# Side-chain changes in a minibinder against ferredoxin

A proline, set between a cysteine and a valine in a surface loop, marks the site studied here on ferredoxin, an iron–sulfur electron carrier. Hydrophobic and acidic residues lie around it. The starting design was a helical minibinder of 73 residues.

Target sequence: MTYVVTDECVKCKYTDCVEVCPVDCFYEGEFMLVINPDECIDCGVCVPDCPIDAIKPETPELIEWVERAKHFIEHEKWQVITKKKPALPDADKFKDEKDKFNKYIGV

Starting binder: QSRFKRVLRKFLRKFLKRRGRDPKLEERYFELMLAAFRKMAKTKRGRRKLKKLAKKPRYRELFDVFIEEVENA

Folding the sequences together gives this model.
């Protein structure tokens, strides 16, 4: 079991959560963060630190997000992030938009 | 208190101080991490994850102490 970062993070990337992970399992790309499911200990300490509630426990409905995280880490070589960074430029504009992965990333 | 619990509290105090977080978070993080370690110990897949994480030098003491406690129980 793992926690996953989902659609709310797309184009926002607030990064408040990365500094609270005791095993440093957050990885970053250009448009969002992901959690490495092989490193996450399922502790949930990060959940309240996301200002847009993008971090959720794994469920069957969220399995595609687990697979996307594996893909970005293993094939696109997204790197570990342990220090908070400024959110993406238009984060506040995109924070309430739905289905952002399909609209803007689409792969 | 068990040796693992003392090591976990020491780890969390250092972690929270290093990250500039409120030391009052120690108790909440302690409860969540303790439950997470115990849950991982219940399955073969979870025990394999514990051993992989113990290879990271930063976490080795914490994970090794837990693994020893589980194996000696």
């Amino acid at each position: 079991m793992t926690y996953v970062v989902t659609d709310e993070c797309v184009k926002c990337k607030y990064t408040d959560c990365v500094e609270v992970c005791p095993v440093d399992c957050f990885y970053e790309g250009e448009f969002m963060l992901v959690i490495n499911p092989d490193e996450c200990i399922d502790c949930g300490v990060c959940v309240p630190d996301c200002p847009i509630d993008a971090i959720k426990p794994e469920t069957p409905e969220l399995i595609e997000w687990v697979e996307r995280a594996k893909h970005f880490i293993e094939h696109e070589k997204w790197q570990v992030i342990t220090k908070k960074k400024p959110a993406l430029p238009d984060a506040d504009k995109f924070k309430d938009e739905k289905d952002k992965f399909n609209k803007y990333i689409g792969v | 208190q068990s040796r693992f619990k003392r090591v976990l509290r020491k780890f969390l105090r250092k972690f929270l101080k290093r990250r500039g977080r409120d030391p009052k978070l120690e108790e909440r993080y302690f409860e969540l991490m303790l439950a997470a370690f115990r849950k991982m110990a219940k399955t073969k897949r979870g025990r394999r994850k514990l051993k992989k994480l113990a290879k990271k030098p930063r976490y080795r003491e914490l994970f090794d102490v837990f693994i020893e406690e589980v194996e000696n129980a």

All structures were computed, so every effect on binding is a prediction and not a measurement. Each mutant was built on, and compared with, the best design at that point, called the baseline.

## 1. Phe11Tyr/Met40Phe/Leu53His/Phe63Leu

The binder's Phe11, Met40 and Leu53 rested against target Pro22, Ile41 and Glu39, respectively, while Phe63 grazed target Val23. The mutant ranked far lower than the starting design and was discarded. It could not be placed reliably on the target, and no single change could be blamed.

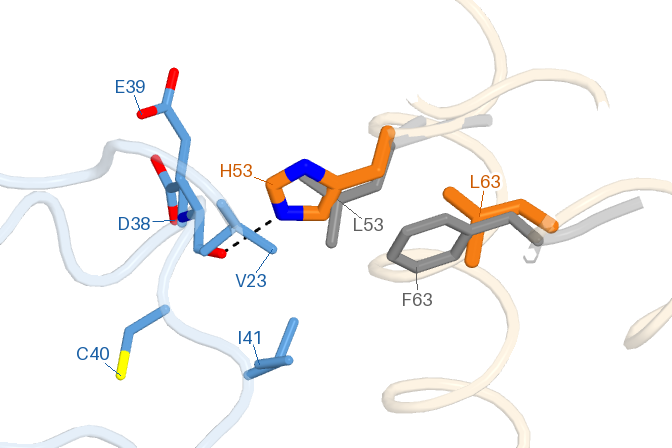
Leu53His/Phe63Leu near target Val23, Glu39 and Ile41, with old side chains in gray, new ones in orange and target residues in blue. The close-ups each come from a single predicted structure, whose polar contacts are dashed; the description keeps to bonds found in a majority of the models.

## 2. Met33Tyr

Met33, in the binder's second helix, lay against target Pro22. Tyrosine here was predicted to destabilize the complex severely. No dependable binding arrangement emerged, perhaps because a rigid ring could not fit where flexible methionine had.

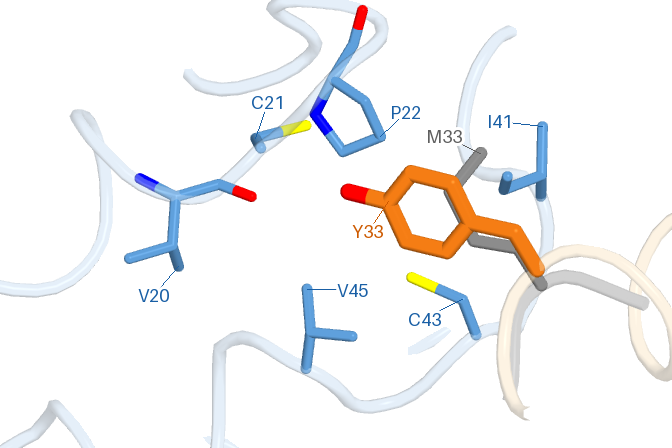
Met33Tyr among target Pro22, Ile41, Cys43 and Val45.

## 3. Ala36Tyr/Lys49Tyr/Leu53Asn/Tyr59Met

Binder Ala36 touched target Ile41 and Cys43, and Lys49 lay along target Asp38 while hydrogen-bonding to the backbone of Pro37 and Cys40. Leu53 met target Glu39, and Tyr59 touched target Val23 and hydrogen-bonded to Asp24. The mutant scored far below the baseline. Its position on the target was uncertain, so contacts could not explain the loss.

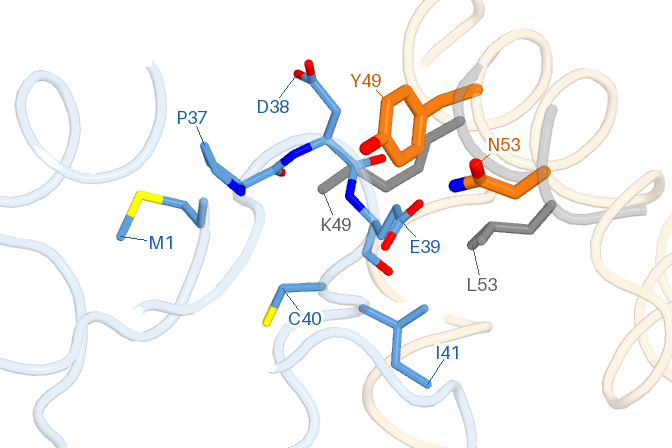
Lys49Tyr/Leu53Asn, overlaid on the earlier design's pose, near target Pro37, Asp38, Glu39 and Cys40.

## 4. Ala36Ser

Ala36 pointed from the second helix toward target Ile41 and Cys43. With serine, the design ranked about level, and alanine was retained. The hydroxyl hydrogen-bonded to the Ile41 backbone, the Cys43 contact persisted, and binder Phe63 settled against target Val23. The new bond may only have repaid the cost of removing water from the hydroxyl.

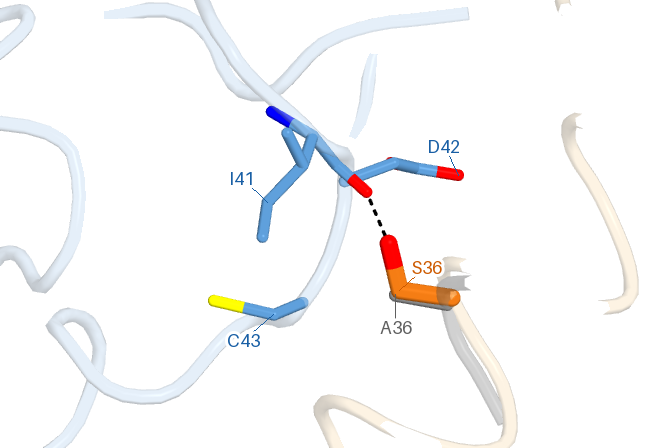
Ala36Ser beside target Ile41, Asp42 and Cys43.

## 5. Arg21Leu

Arg21, in the loop after the binder's first helix, formed a salt bridge with target Asp49. The mutant scored above the baseline and replaced it. Leucine gave up the bridge and leaned on target Val20. Covering this nonpolar side chain was probably worth more than an ion pair, which water readily screens.

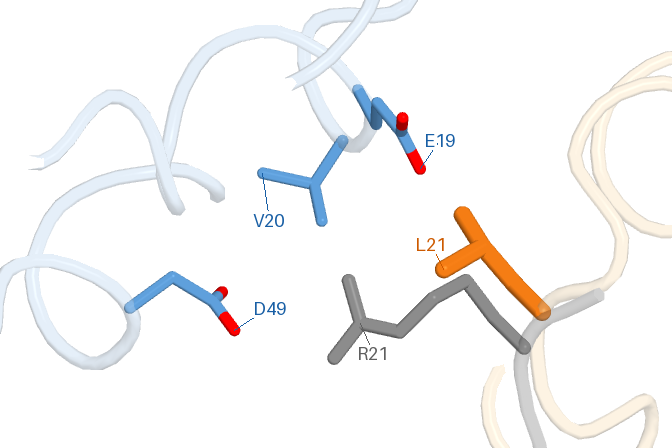
Arg21Leu with target Glu19, Val20 and Asp49.

## 6. Lys39Arg/Met40Leu/Lys52Arg/Lys55Arg

In the second helix, Lys39 paired with target Asp42 and Met40 covered target Ile41. In the third, Lys52 brushed target Asp38 and Lys55 had no lasting partner. Predicted binding hardly moved, and the baseline stood. Arg39 kept the salt bridge and added a hydrogen bond to the Asp42 backbone, Leu40 still covered Ile41, and binder Lys49 lost a backbone bond to target Met1. Conserving charge and hydrophobic character apparently conserved most of the interface.

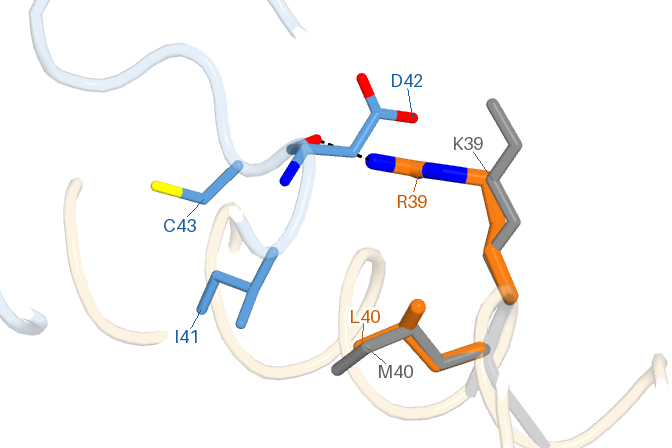
Lys39Arg/Met40Leu facing target Ile41, Asp42 and Cys43.

## 7. Phe11His

Phe11, in the first helix, sat against target Pro22. By the model, the histidine mutant was less likely to bind. His11 only skimmed the proline, although binder Phe63 gained contact with target Val23. The more polar ring was probably a poor neighbor for this nonpolar surface.

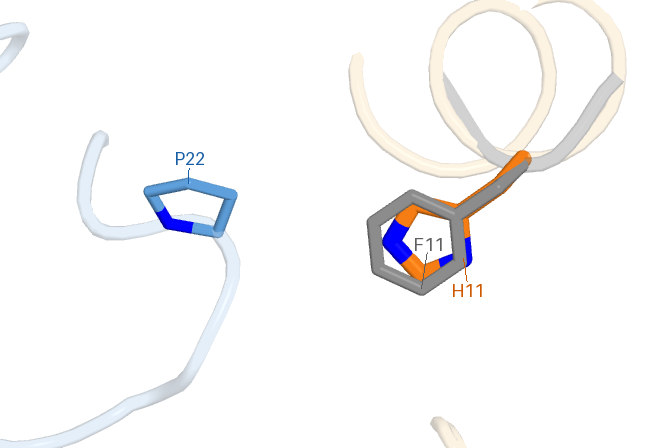
Phe11His next to target Pro22.

## 8. Leu12Ile/Lys24Gly/Lys39Arg/Arg45Ser

Of these binder residues, only Lys39 engaged the target steadily, through its salt bridge to Asp42. The combination was predicted to stabilize the complex and became the baseline. Arg39 bonded to both the side chain and the backbone of Asp42, while the other new residues made no lasting contact. Binder Tyr29 gained a hydrogen bond to the target's Val20 backbone and contact with Pro22, from which binder Phe11 largely withdrew. This suggested a small resettling of the binder, but no single change could be credited, particularly as Lys39Arg had also appeared in the neutral mutant 6.

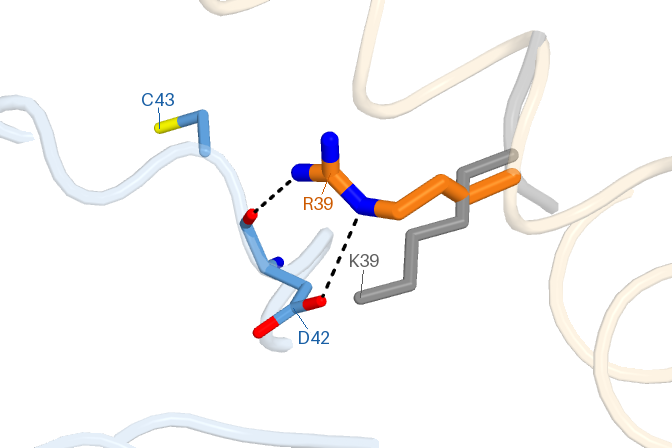
Lys39Arg alongside target Asp42 and Cys43.

## 9. Lys5Gln

Lys5, early in the first helix, had no regular partner on the target. The mutant scored about the same and was not kept. Glutamine also stayed clear of the target, suggesting that this charge mattered little.

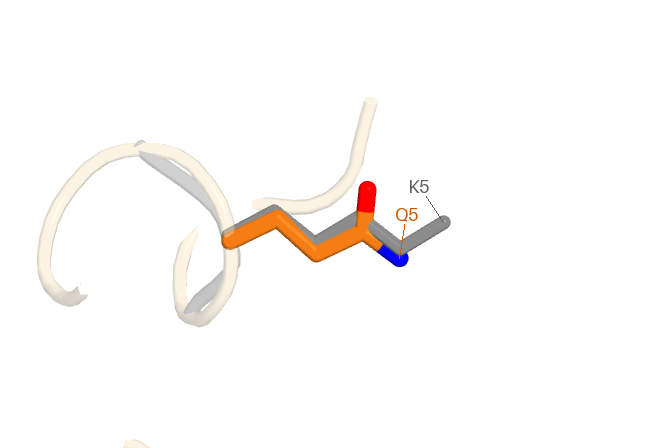
Lys5Gln, with no target residue near enough to be drawn.

## 10. Phe15Ser/Leu21Lys/Tyr29Met/Met40Phe

Binder Phe15 spanned target Val20, Cys21 and Pro22, while Leu21 touched target Val20 and Met40 touched target Ile41. Tyr29 bonded to the Val20 backbone and contacted target Pro22 and Val45. The model rated this mutant far less likely to bind and gave it no reliable placement. Stripping hydrophobic cover from the proline region was a plausible cause, though the ring at position 40 may also have contributed.

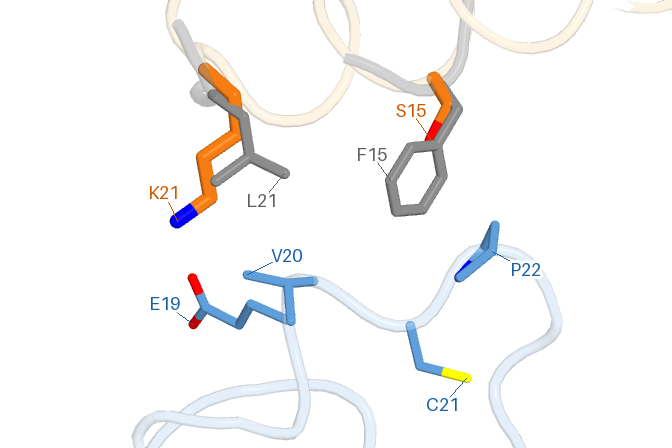
Phe15Ser/Leu21Lys, overlaid on the earlier design's pose, near target Glu19, Val20, Cys21 and Pro22.

## 11. Lys5Glu/Arg19Lys/Arg28Glu/Ala36Ser

Arg19, in the first helix, formed a salt bridge with target Asp24 and a hydrogen bond to the target's Glu19 backbone. Binder Lys5 had no steady partner, Arg28 grazed target Gly44, Val45 and Pro48, and Ala36 touched target Cys43. The mutant ranked lower. Lys19 exchanged arginine's interactions for a backbone bond to target Thr82, Glu28 made no lasting contact, and Ser36 again bonded to the target's Ile41 backbone. The lost arginine contacts or the added negative charge near an acidic target could have been responsible.

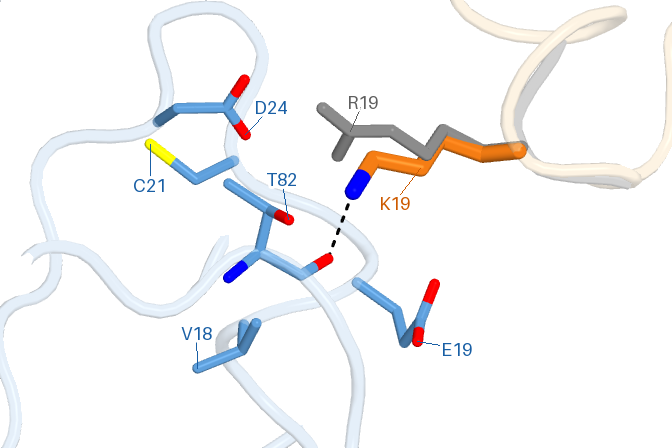
Arg19Lys with target Glu19, Asp24 and Thr82.

## 12. Phe37Leu

Phe37, in the second helix, made only glancing contact with target Ile41. Leucine left the ranking essentially unchanged and was not adopted. The contact disappeared, so it had probably contributed little.

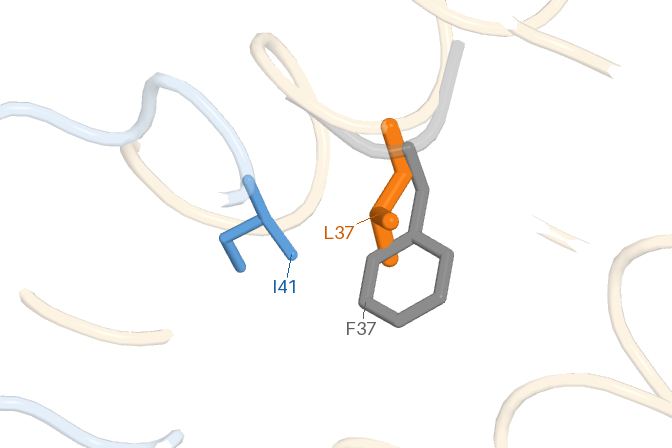
Phe37Leu near target Ile41.

## 13. Ala36Lys

In the baseline, the methyl group of binder Ala36 met target Cys43. Lysine scored far below it, despite touching target Asp42 and Cys43 and forming a salt bridge and a backbone hydrogen bond with Asp42. Binder Lys56 and Tyr59 also gained contacts, but Arg39 lost its hold on Asp42 and Leu32 left target Val45. The long side chain seemed to displace its neighbors.

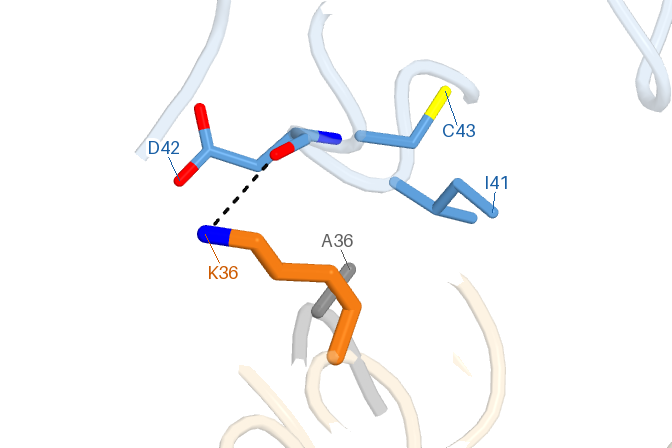
Ala36Lys opposite target Ile41, Asp42 and Cys43.

## 14. Ala36Met

The same alanine, against target Cys43, was changed to a long but uncharged residue. A large destabilization of the complex was predicted. Met36 reached target Ile41, Asp42 and Cys43, and binder Tyr59 bonded to target Asp24, yet Leu32 again lost target Val45 and Arg39 lost its backbone bond. Since serine had been tolerated, size was a likelier problem here than charge.

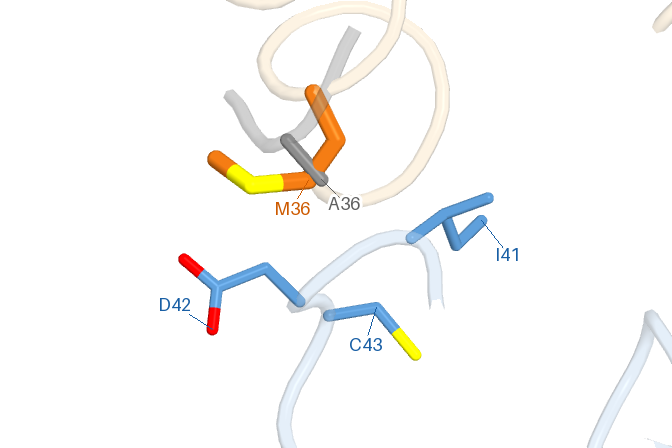
Ala36Met with target Ile41, Asp42 and Cys43.

## 15. Met40Trp

Binder Met40 lay over target Ile41. With tryptophan, the design ranked far lower. Trp40 touched target Ile41 and Asp42 and hydrogen-bonded to the Ile41 backbone, so the contacts did not explain the decline. A poor fit for aromatic bulk would agree with the earlier leucine and phenylalanine mutants, although those carried other changes.

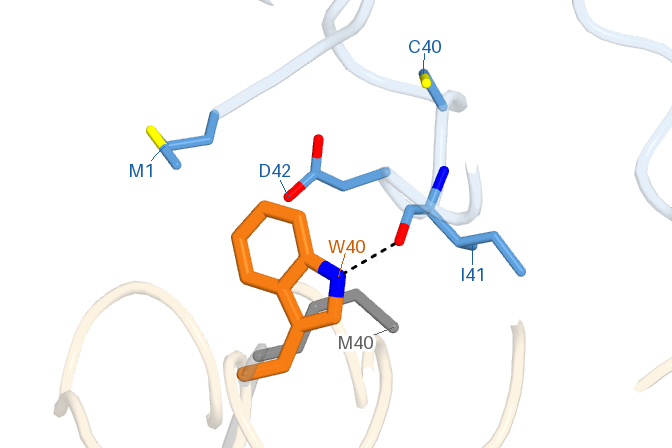
Met40Trp among target Met1, Cys40, Ile41 and Asp42.

## 16. Phe11Val

In this baseline, binder Phe11 only brushed target Pro22. Valine scored on a par with it and was not carried forward. Val11 had no steady target contact. Binder Lys52 paired with target Glu39 in place of Lys56, Leu53 moved from Glu39 to target Val23, and Tyr59 lost its bond to the Val23 backbone. The contrast with histidine may reflect valine's nonpolar character or the reduced role of position 11 after mutant 8.

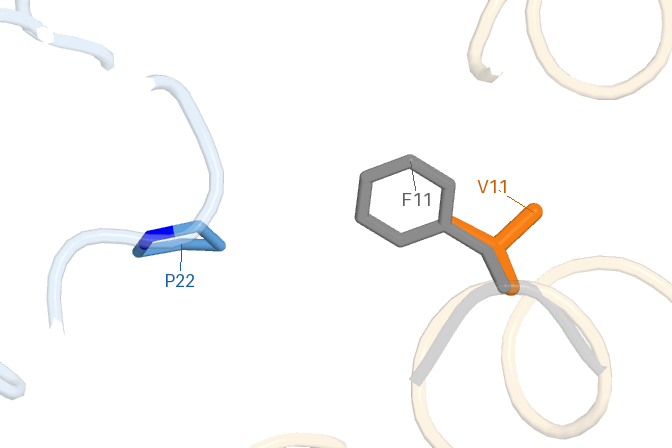
Phe11Val near target Pro22.

## The resulting design and the preferences of the site

The best design was mutant 8, which carried Leu12Ile/Arg21Leu/Lys24Gly/Lys39Arg/Arg45Ser relative to the start. It ranked far higher than the starting design, and its interface was predicted with confidence.

Final binder: QSRFKRVLRKFIRKFLKRRGLDPGLEERYFELMLAAFRRMAKTKSGRRKLKKLAKKPRYRELFDVFIEEVENA

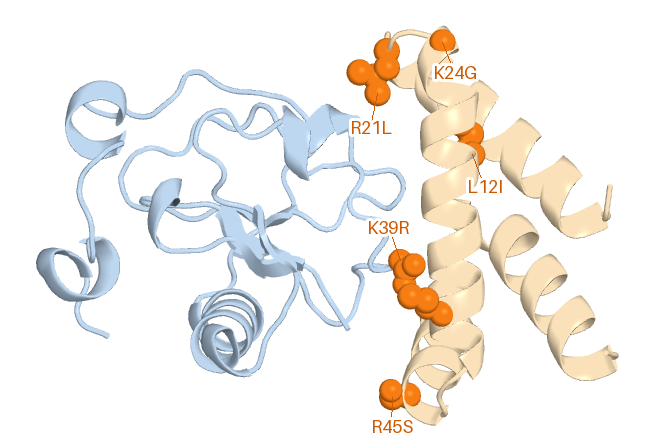
The final complex, with the target in pale blue, the binder in pale orange and side chains that differ from the start as orange spheres.

The predictions favored hydrophobic cover over the target's Val20, Pro22, Ile41 and Val45, supplied by binder Phe15, Leu21, Tyr29, Leu32, Met33, Met40 and Phe63. Leucine at position 21 was the only gain traced to a single change. Position 36, facing target Cys43, suited a small residue such as alanine or serine. Methionine was preferred to the aromatic residues tried at positions 33 and 40, with leucine apparently tolerated at 40.

Around this core, the favored design met the acidic target with basic side chains: Arg19 at target Asp24, Arg39 at Asp42, Lys56 at Glu39 and Lys49 along the target backbone. Binder Leu53 and Tyr59 completed the rim at target Glu39 and Val23, although none of these rim positions was tested alone. The predictions argued against long side chains at position 36, large rings at 33 and 40, and histidine at 11, and they gave no reason to pursue new contacts at the expense of a neighbor's existing ones.